A proline sits in a lysine-rich loop of the target, an mRNA interferase from Bacilli. Together with a nearby helix and the end of the chain, this loop forms the site addressed by an 89-residue minibinder.

Target sequence: MAIKKDIKRGDIFFADLSPVVGSEQGGQRPVVIVQNNVGNQHSPTVIVAPITAKIAKPKLPTHVGLPAESVDTGIGKDSVILLEQIRTLDKRRLQDKIGTVPAELVVKIDQALFISLGLV

Starting binder: GAEAMIKEQDELIAELEDLLEKKAKISRETIIKMFQGFLEKYMSFVAKEEEKPPEDEGRIGGVSDKEWDEIDERRERVIDLFFALLRQQ

A model of the two together, with the target as the first chain:
């Protein structure tokens, strides 16, 4: 068992987000790690944002697009990161790492987090 | 509707570009209030379009894919400009 996963901010893992209620994103899906790397190393939990392919392009200021062409993500279809639905997960919910977000999208993630959390 | 949102976005983009070019000195509080004003109008627009039945194509309300592409492009530009203005101060 790969107990000590190498988890970095920007990594994309599959995770089980169930149970959920209402409009919460649930089920088995890709998530991007948005927690700082000190926390990623030392905490039993991580902070993630879900990724969905139900919409192909961002629609809200808290959305970040992942184009299908971004092969490093491991997703292979146009998808959207939902920074309005960040969650804390126990690391045991993380399954396989499937990729990483491109460095240029980290800036967009930061902007969307600032908007989502009311820091602007 | 979509036409009004695009016009609103174009006007705001022009204003923000002018402020950046002039190196206008604006408090962080004022910039944030401008951005919150935009977010309020934008989220109200999205909410209204989500309440409308799709016209024929499984769209959010009556806004076409082409119109959403234009709105999305402008939204990203507005956000980039607001963060650039914050950094300039």
């Amino acid at each position: 068992m790969a107990i000590k996963k190498d988890i970095k901010r920007g990594d994309i893992f599959f995770a089980d987000l169930s149970p959920v209620v209402g409009s919460e994103q649930g089920g088995q899906r890709p998530v991007v790690i948005v927690q700082n790397n000190v926390g990623n190393q030392h905490s039993p939990t991580v902070i993630v944002a879900p990724i969905t392919a139900k919409i192909a392009k961002p629609k809200l200021p808290t959305h970040v697009g992942l184009p299908a062409e971004s092969v490093d993500t491991g997703i292979g279809k146009d998808s959207v990161i939902l920074l309005e639905q960040i969650r804390t997960l126990d690391k045991r919910r993380l399954q396989d790492k499937i990729g990483t977000v491109p460095a240029e999208l980290v800036v967009k993630i930061d902007q969307a987090l600032f908007i989502s959390l009311g820091l602007v | 509707g979509a036409e009004a949102m695009i016009k609103e976005q174009d006007e705001l983009i022009a204003e923000l570009e002018d402020l950046l070019e002039k190196k206008a000195k604006i408090s962080r509080e004022t910039i944030i209030k401008m951005f919150q004003g935009f977010l309020e109008k934008y989220m109200s627009f999205v909410a209204k379009e989500e309440e409308k039945p799709p016209e024929d194509e499984g769209r959010i309300g009556g806004v076409s894919d082409k119109e959403w592409d234009e709105i999305d492009e402008r939204r990203e530009r507005v956000i980039d400009l607001f963060f650039a203005l914050l950094r300039q101060q």

All structures and binding effects here are inferred by computation, not observed in experiments.

The binder starts with helices 2 and 3 against target P61, I115 and V120, and with acidic side chains paired to target K57, K59 and K108. Below, residues belong to the binder unless marked as the target's. Each mutant is built on and compared with the baseline, the best design so far.

Problem: In helix 2, R28 grazes target L119, I32 rests on target V120, and Y42 lies against target P61 while hydrogen-bonding to the backbone of target K59. With R28→Y + I32→W + Y42→E, would binding suffer?

Solution: Yes, predicted binding suffers badly, and no reliable complex emerges. Crowding at position 32 or a charge beside the nonpolar proline could be responsible.

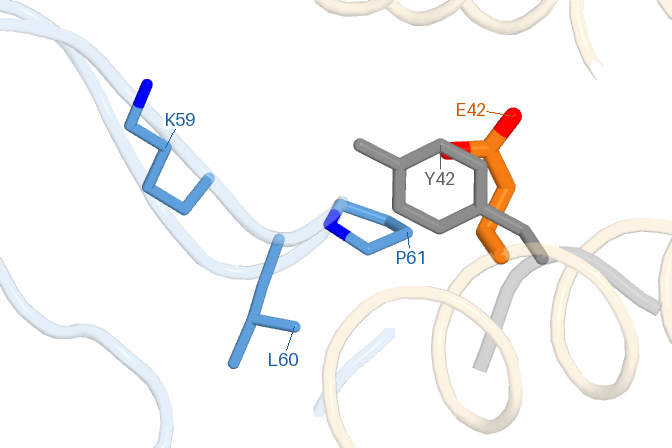
Y42→E beside target K59, L60 and P61, with the old side chain gray, the new one orange and target residues blue. Dashes in these pictures mark polar contacts in a single prediction; the text goes by what most predictions agree on, which may be fewer bonds.

Problem: E40 has no lasting target contact, and M43 touches target L60 and P61. From helix 3, R75 lies along target K59 to P61 and hydrogen-bonds to the loop's backbone. Is E40→R + M43→Q + R75→Y an upgrade over the baseline?

Solution: No, it is a large predicted downgrade, with the binder's placement uncertain. A polar glutamine and a rigid ring may fit this loop less well than the side chains they replace.

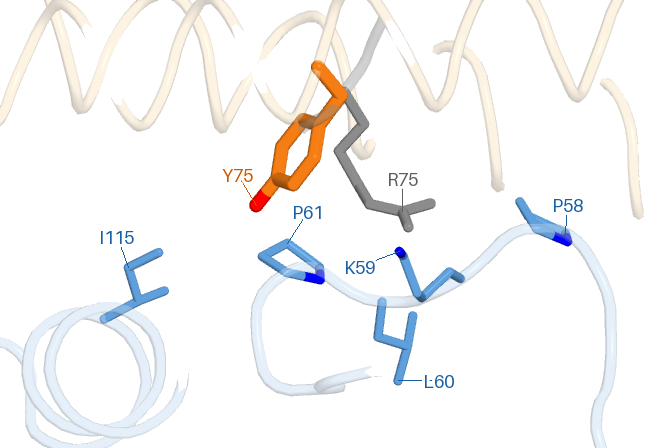
R75→Y with target P58 to P61 and I115.

Problem: In helix 3, D72 forms a salt bridge with target K59, next to R75 on the same target loop. Does D72→H + R75→Y leave binding increased, decreased or unchanged?

Solution: Sharply decreased, by prediction. The model finds no convincing arrangement. Tyrosine at 75 is again a suspect, though it is never tested alone.

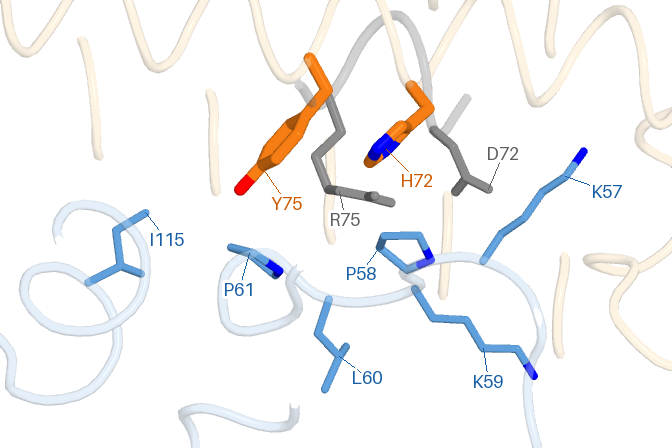
D72→H + R75→Y with target K57 to P61 and I115.

Problem: L39 in helix 2 meets target P61 and I115, while F83 in helix 3 nestles among target Q111, F114, I115 and V120. Is L39→F + F83→Y an upgrade or a downgrade?

Solution: A steep predicted downgrade, without a dependable binding geometry. Both mutations add bulk, so the patch may lack room for another ring or a hydroxyl.

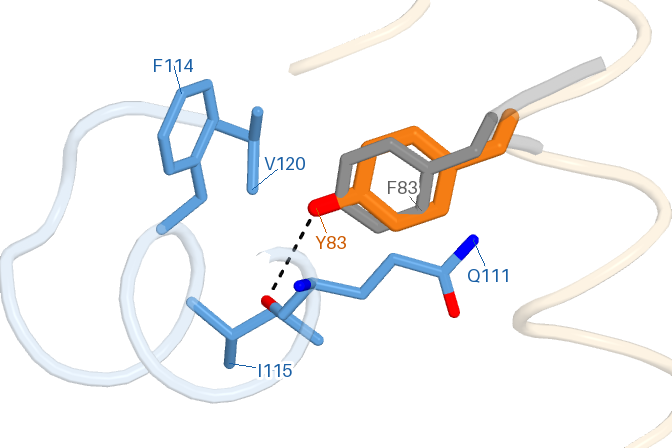
F83→Y among target Q111, F114, I115 and V120.

Problem: Y42 contacts target K59 and P61, while D69 and D72 in helix 3 pair with target K57 and K59. Would binding suffer with Y42→I + D69→V + D72→E?

Solution: No, it is predicted to hold steady, and the baseline stays. I42 still covers target P61, and E72 reaches target P58. The tyrosine's hydrogen bond, the salt bridges and some packing elsewhere disappear, suggesting that they are dispensable or that E72 compensates.

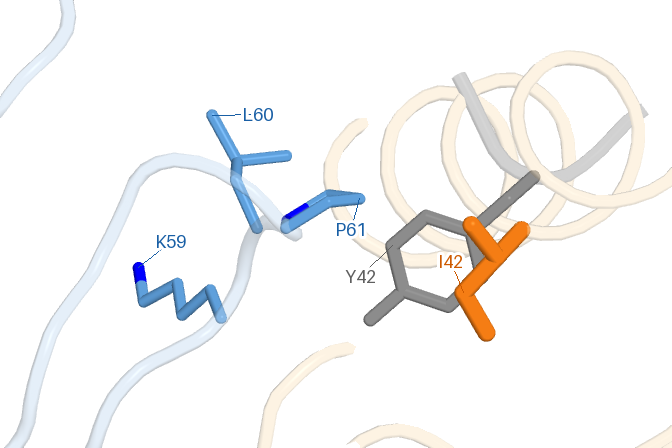
Y42→I beside target K59, L60 and P61.

Problem: I32 touches target V120, Y42 touches target K59 and P61, and D80 in helix 3 makes a salt bridge with target K108. Is I32→Y + Y42→V + D80→L an upgrade?

Solution: No, it is a major computed downgrade, and the docking becomes unreliable. Since isoleucine is tolerated at 42, the ring at 32 or the lost acid at 80 may matter more, although valine could be too short.

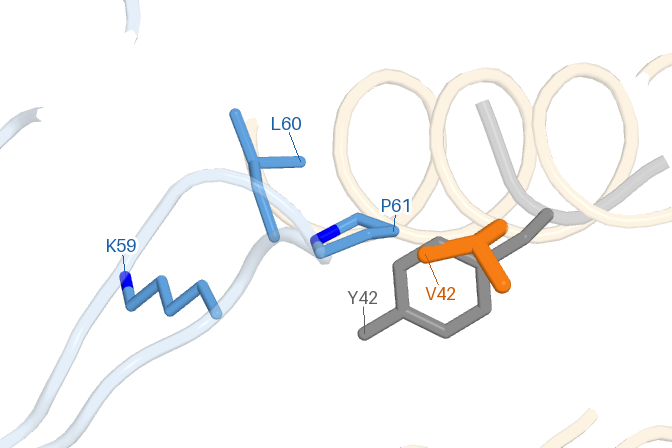
Y42→V beside target K59, L60 and P61.

Problem: Q36 in helix 2 brushes target V120, loop residue R59 has no regular target partner, and D72 pairs with target K59. Is binding increased, decreased or unchanged by Q36→R + R59→T + D72→E?

Solution: Increased in the prediction, and this mutant becomes the baseline. R36 lies against target V120 and hydrogen-bonds to the backbone of target G118 and V120. E72 trades the salt bridge for contact with target P58, and F83 slips off target I115. Arginine's reach and hydrogen-bond donors plausibly suit the target's chain end, though its contribution is not isolated.

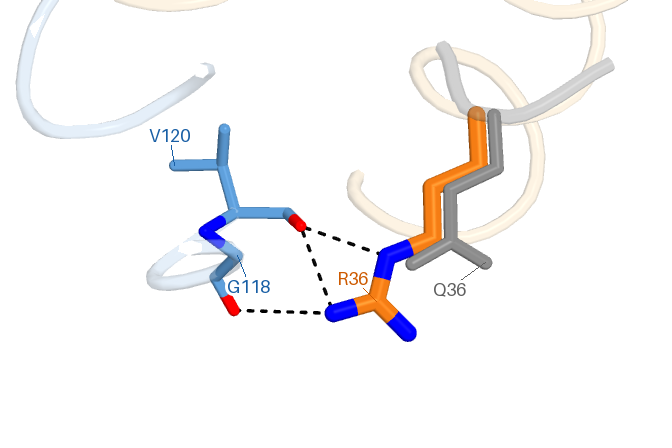
Q36→R with target G118 and V120.

Problem: Loop residue I60 leans on target K59, while D80 pairs with target K108 and hydrogen-bonds to target Q111. Is I60→R + D80→N an upgrade or a downgrade?

Solution: A large downgrade in modelled binding. R60 brings positive charge close to target K59, and N80 only skims target Q111. E76 picks up target K108, apparently too little to offset the repulsion and the lost acid.

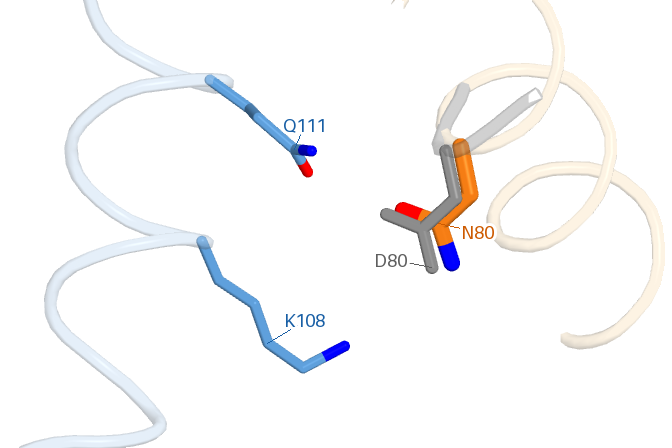
D80→N with target K108 and Q111.

Problem: F35 in helix 2 covers target I115 and V120, D69 pairs with target K57, and E72 touches target P58. Would F35→M + D69→P + E72→D hurt binding?

Solution: Yes, severely, the model predicts. M35 keeps the same partners and E76 gains target K108, but P69 and D72 scarcely reach the target loop. Proline may also distort helix 3, since it cannot donate a backbone hydrogen bond.

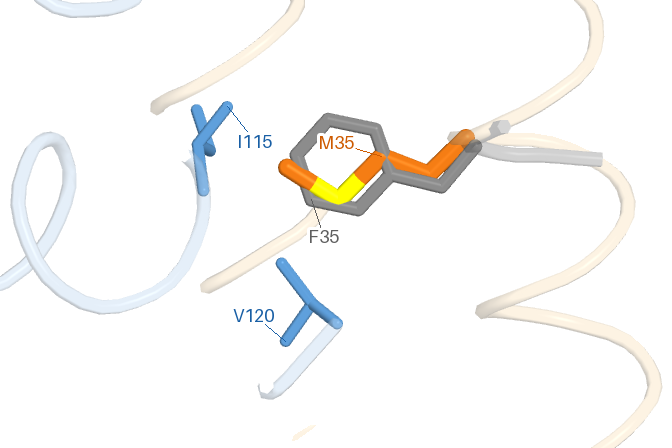
F35→M with target I115 and V120.

Problem: R75 rests on target L60 and P61, D80 engages target K108 and Q111, and F83 meets target Q111, F114 and V120. Is R75→M + D80→Y + F83→S an upgrade?

Solution: No, predicted binding is far poorer, with no trustworthy complex. Removing both an acid and a large nonpolar ring probably loosens the hold on the target helix. The effect of M75 cannot be separated out.

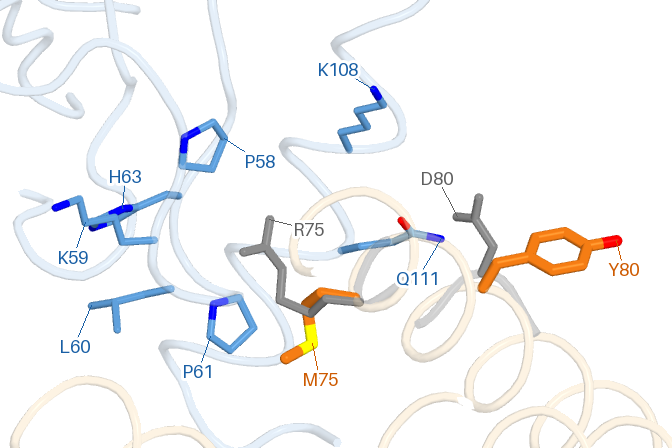
R75→M + D80→Y with target P58 to P61, H63, K108 and Q111.

Problem: I32 touches target V120, D65 in helix 3 grazes target K57, and F83 sits against target Q111, F114 and V120. Does I32→M + D65→E + F83→T increase binding, decrease it or leave it unchanged?

Solution: It greatly decreases computed binding. M32 keeps its contact, and E65 and E76 gain salt bridges to target K57 and K108. However, T83 offers only a hydrogen bond to target Q111, and R75 and I79 lose some loop packing. New polar contacts seem a poor exchange for the ring.

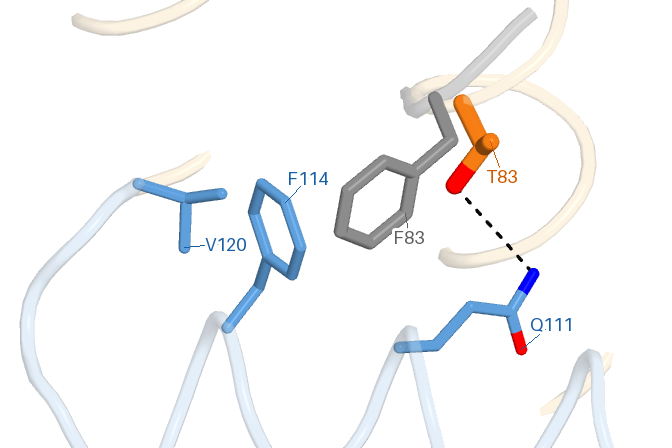
F83→T with target Q111, F114 and V120.

Problem: D65 hardly reaches target K57, and R75 lies on target L60 and P61. Is D65→Y + R75→M an upgrade or a downgrade?

Solution: A predicted upgrade, and both mutations join the baseline. Y65 settles against target K57 and M75 against target P61. V46 and E50 now reach target P58, and I60 shifts to target K57, although D80 loses its hydrogen bond. Broader packing around the loop may explain the gain.

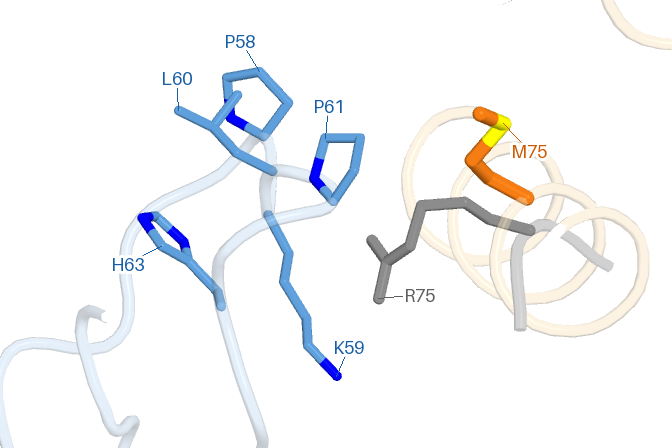
R75→M with target P58 to P61 and H63.

Problem: R36 holds the backbone of target G118 and V120, W68 in helix 3 covers target K57 and P58, and F83 touches target Q111, F114 and V120. With R36→F + W68→F + F83→Q, would binding suffer?

Solution: Yes, heavily, according to the prediction, which cannot place the binder with confidence. Losing hydrogen-bond donors at 36 and ring surface at 68 and 83 probably weakens both ends of the interface.

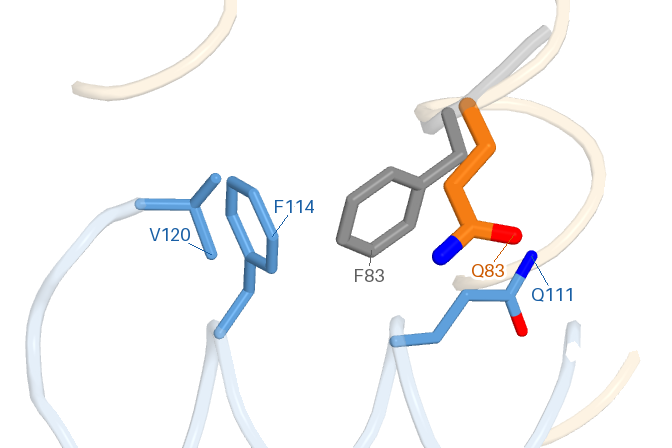
F83→Q overlaid on the baseline's pose, with target Q111, F114 and V120.

Problem: Y42 touches target P61, M43 touches target L60 and P61, and W68 covers target K57 and P58. Is Y42→L + M43→F + W68→R an upgrade?

Solution: No, it is a large modelled downgrade. The new side chains keep those partners, and R68 adds a hydrogen bond to the backbone of target A56. Yet V46 and E50 leave target P58, and Y65 leaves target K57, suggesting a disturbed fit around the loop.

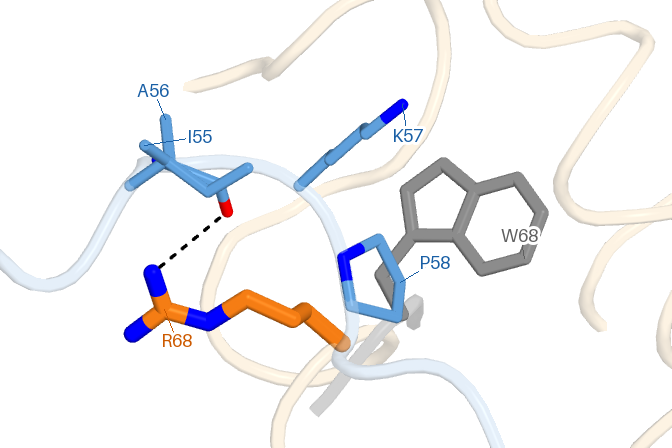
W68→R with target I55 to P58.

Problem: E8, E40 and R74, in helices 1, 2 and 3 respectively, make no persistent contact with the target. Is binding increased, decreased or unchanged by E8→Y + E40→A + R74→K?

Solution: Increased, as computed, and all three mutations are carried forward. The new residues also stay clear of the target, so contacts do not explain the gain.

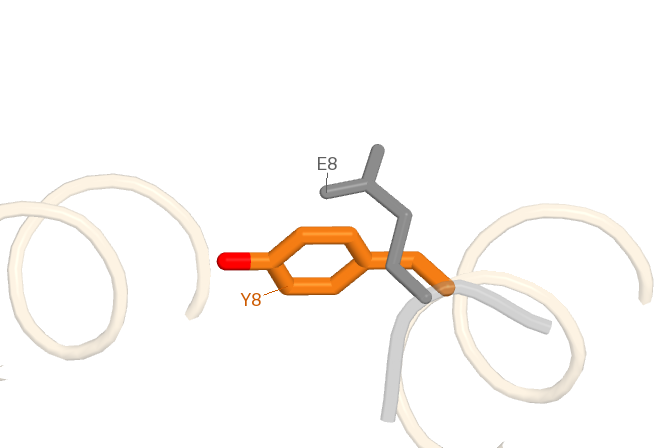
E8→Y, with no target residue near enough to draw.

Problem: In this baseline F83 meets target Q111, F114, I115 and V120, while nearby L86 brushes target V120. Is F83→L + L86→A an upgrade or a downgrade?

Solution: A large predicted downgrade. L83 only grazes target V107 and Q111, and A86 is out of contact. I32 also loses target V120, and R36 its bond to target G118. Hydrophobicity alone seems insufficient at 83, where the ring's size and shape probably count.

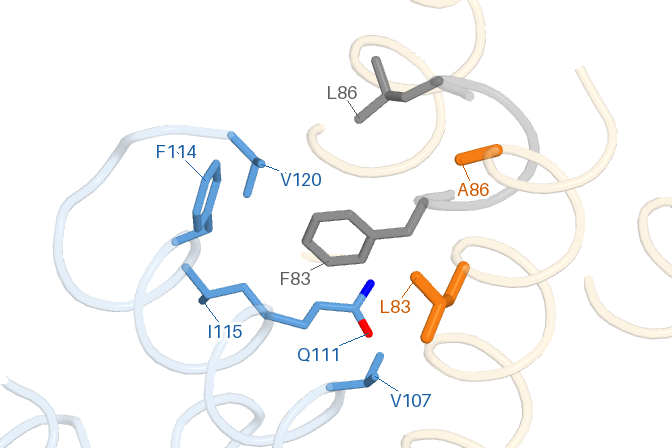
F83→L + L86→A with target V107, Q111, F114, I115 and V120.

Problem: Y65 now rests on target A56, and M75 on target K59 and P61. Would binding suffer with the reversion Y65→D + M75→R?

Solution: Yes, it is predicted to weaken. R75 keeps target P61, but D65 loses touch, V46 and E50 leave target P58, and Y42 loses its backbone hydrogen bond. New contacts with target Q111 apparently do not compensate, which supports Y65 and M75 as a pair.

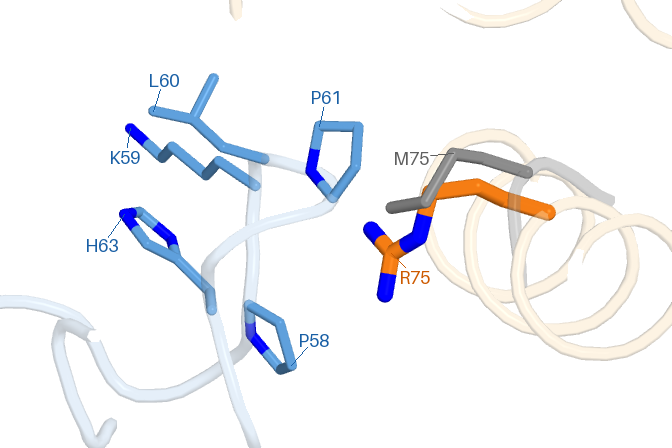
M75→R with target P58 to P61 and H63.

Problem: R36 hydrogen-bonds to target G118 and V120, loop residue G58 has no stable target contact, and I79 in helix 3 spans target P61 and I115. Is R36→Q + G58→D + I79→T an upgrade?

Solution: No, it is a predicted downgrade. Q36 holds only target V120, T79 just skims target I115, and M43 loses target P61. Shorter reach at 36 and a smaller, more polar residue at 79 may both contribute.

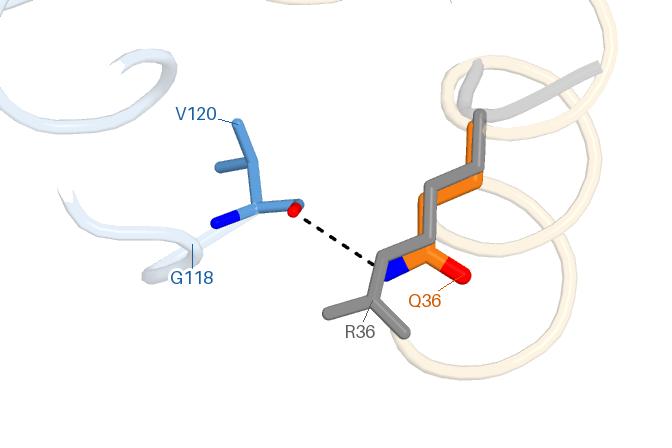
R36→Q with target G118 and V120.

Problem: L39 touches target P61 and I115, E50 in helix 2 touches target P58, and F83 sits among target Q111, F114, I115 and V120. Does L39→M + E50→F + F83→R leave binding increased, decreased or unchanged?

Solution: Greatly decreased in the model, which settles on no credible complex. A charge in the largely nonpolar patch around position 83 is a likely cause, though the other mutations may share the blame.

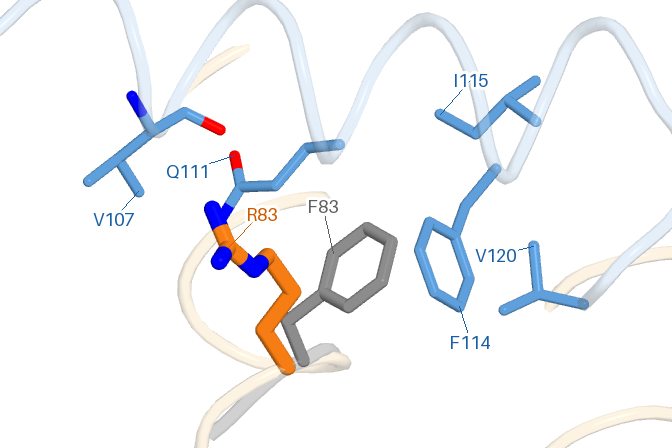
F83→R overlaid on the baseline's pose, with target V107, Q111, F114, I115 and V120.

The best design carries E8→Y + Q36→R + E40→A + R59→T + D65→Y + D72→E + R74→K + R75→M and is predicted to bind far better than the start.

Final binder: GAEAMIKYQDELIAELEDLLEKKAKISRETIIKMFRGFLAKYMSFVAKEEEKPPEDEGTIGGVSYKEWDEIEEKMERVIDLFFALLRQQ

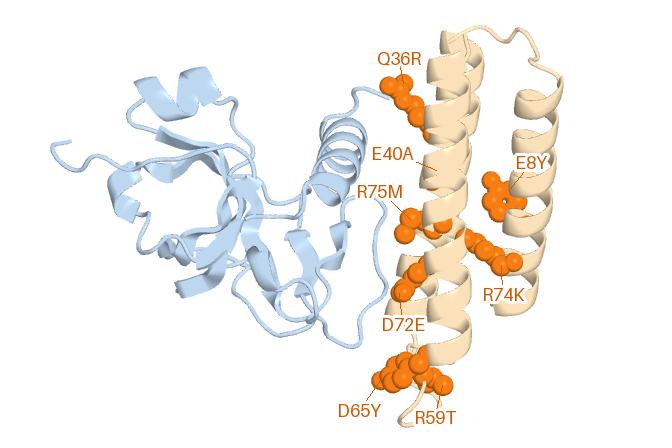
The final complex, with the target pale blue, the binder pale orange and side chains that differ from the start as orange spheres.

The predictions favor a nonpolar core, with L39 and I79 spanning target P61 and I115, and I32 and F35 against target V120. They favor phenylalanine at 83: every mutant replacing it fares far worse, although each also carries other mutations.

Along the target loop from A56 to P61, they favor broad packing from Y42, M43, V46, I60, Y65, W68 and M75, with E72 and E76 engaging target K59. At the edges, they favor arginine at 36 to reach the backbone of the target's chain end, and an acid at 80 facing target K108.

They argue against polar or charged replacements in the core, larger rings at 32 or 39, tyrosine at 75, proline within helix 3, and positive charge at 60 beside target K59. Because these lessons come from combined mutations, the overall pattern is firmer than the verdict on any one residue.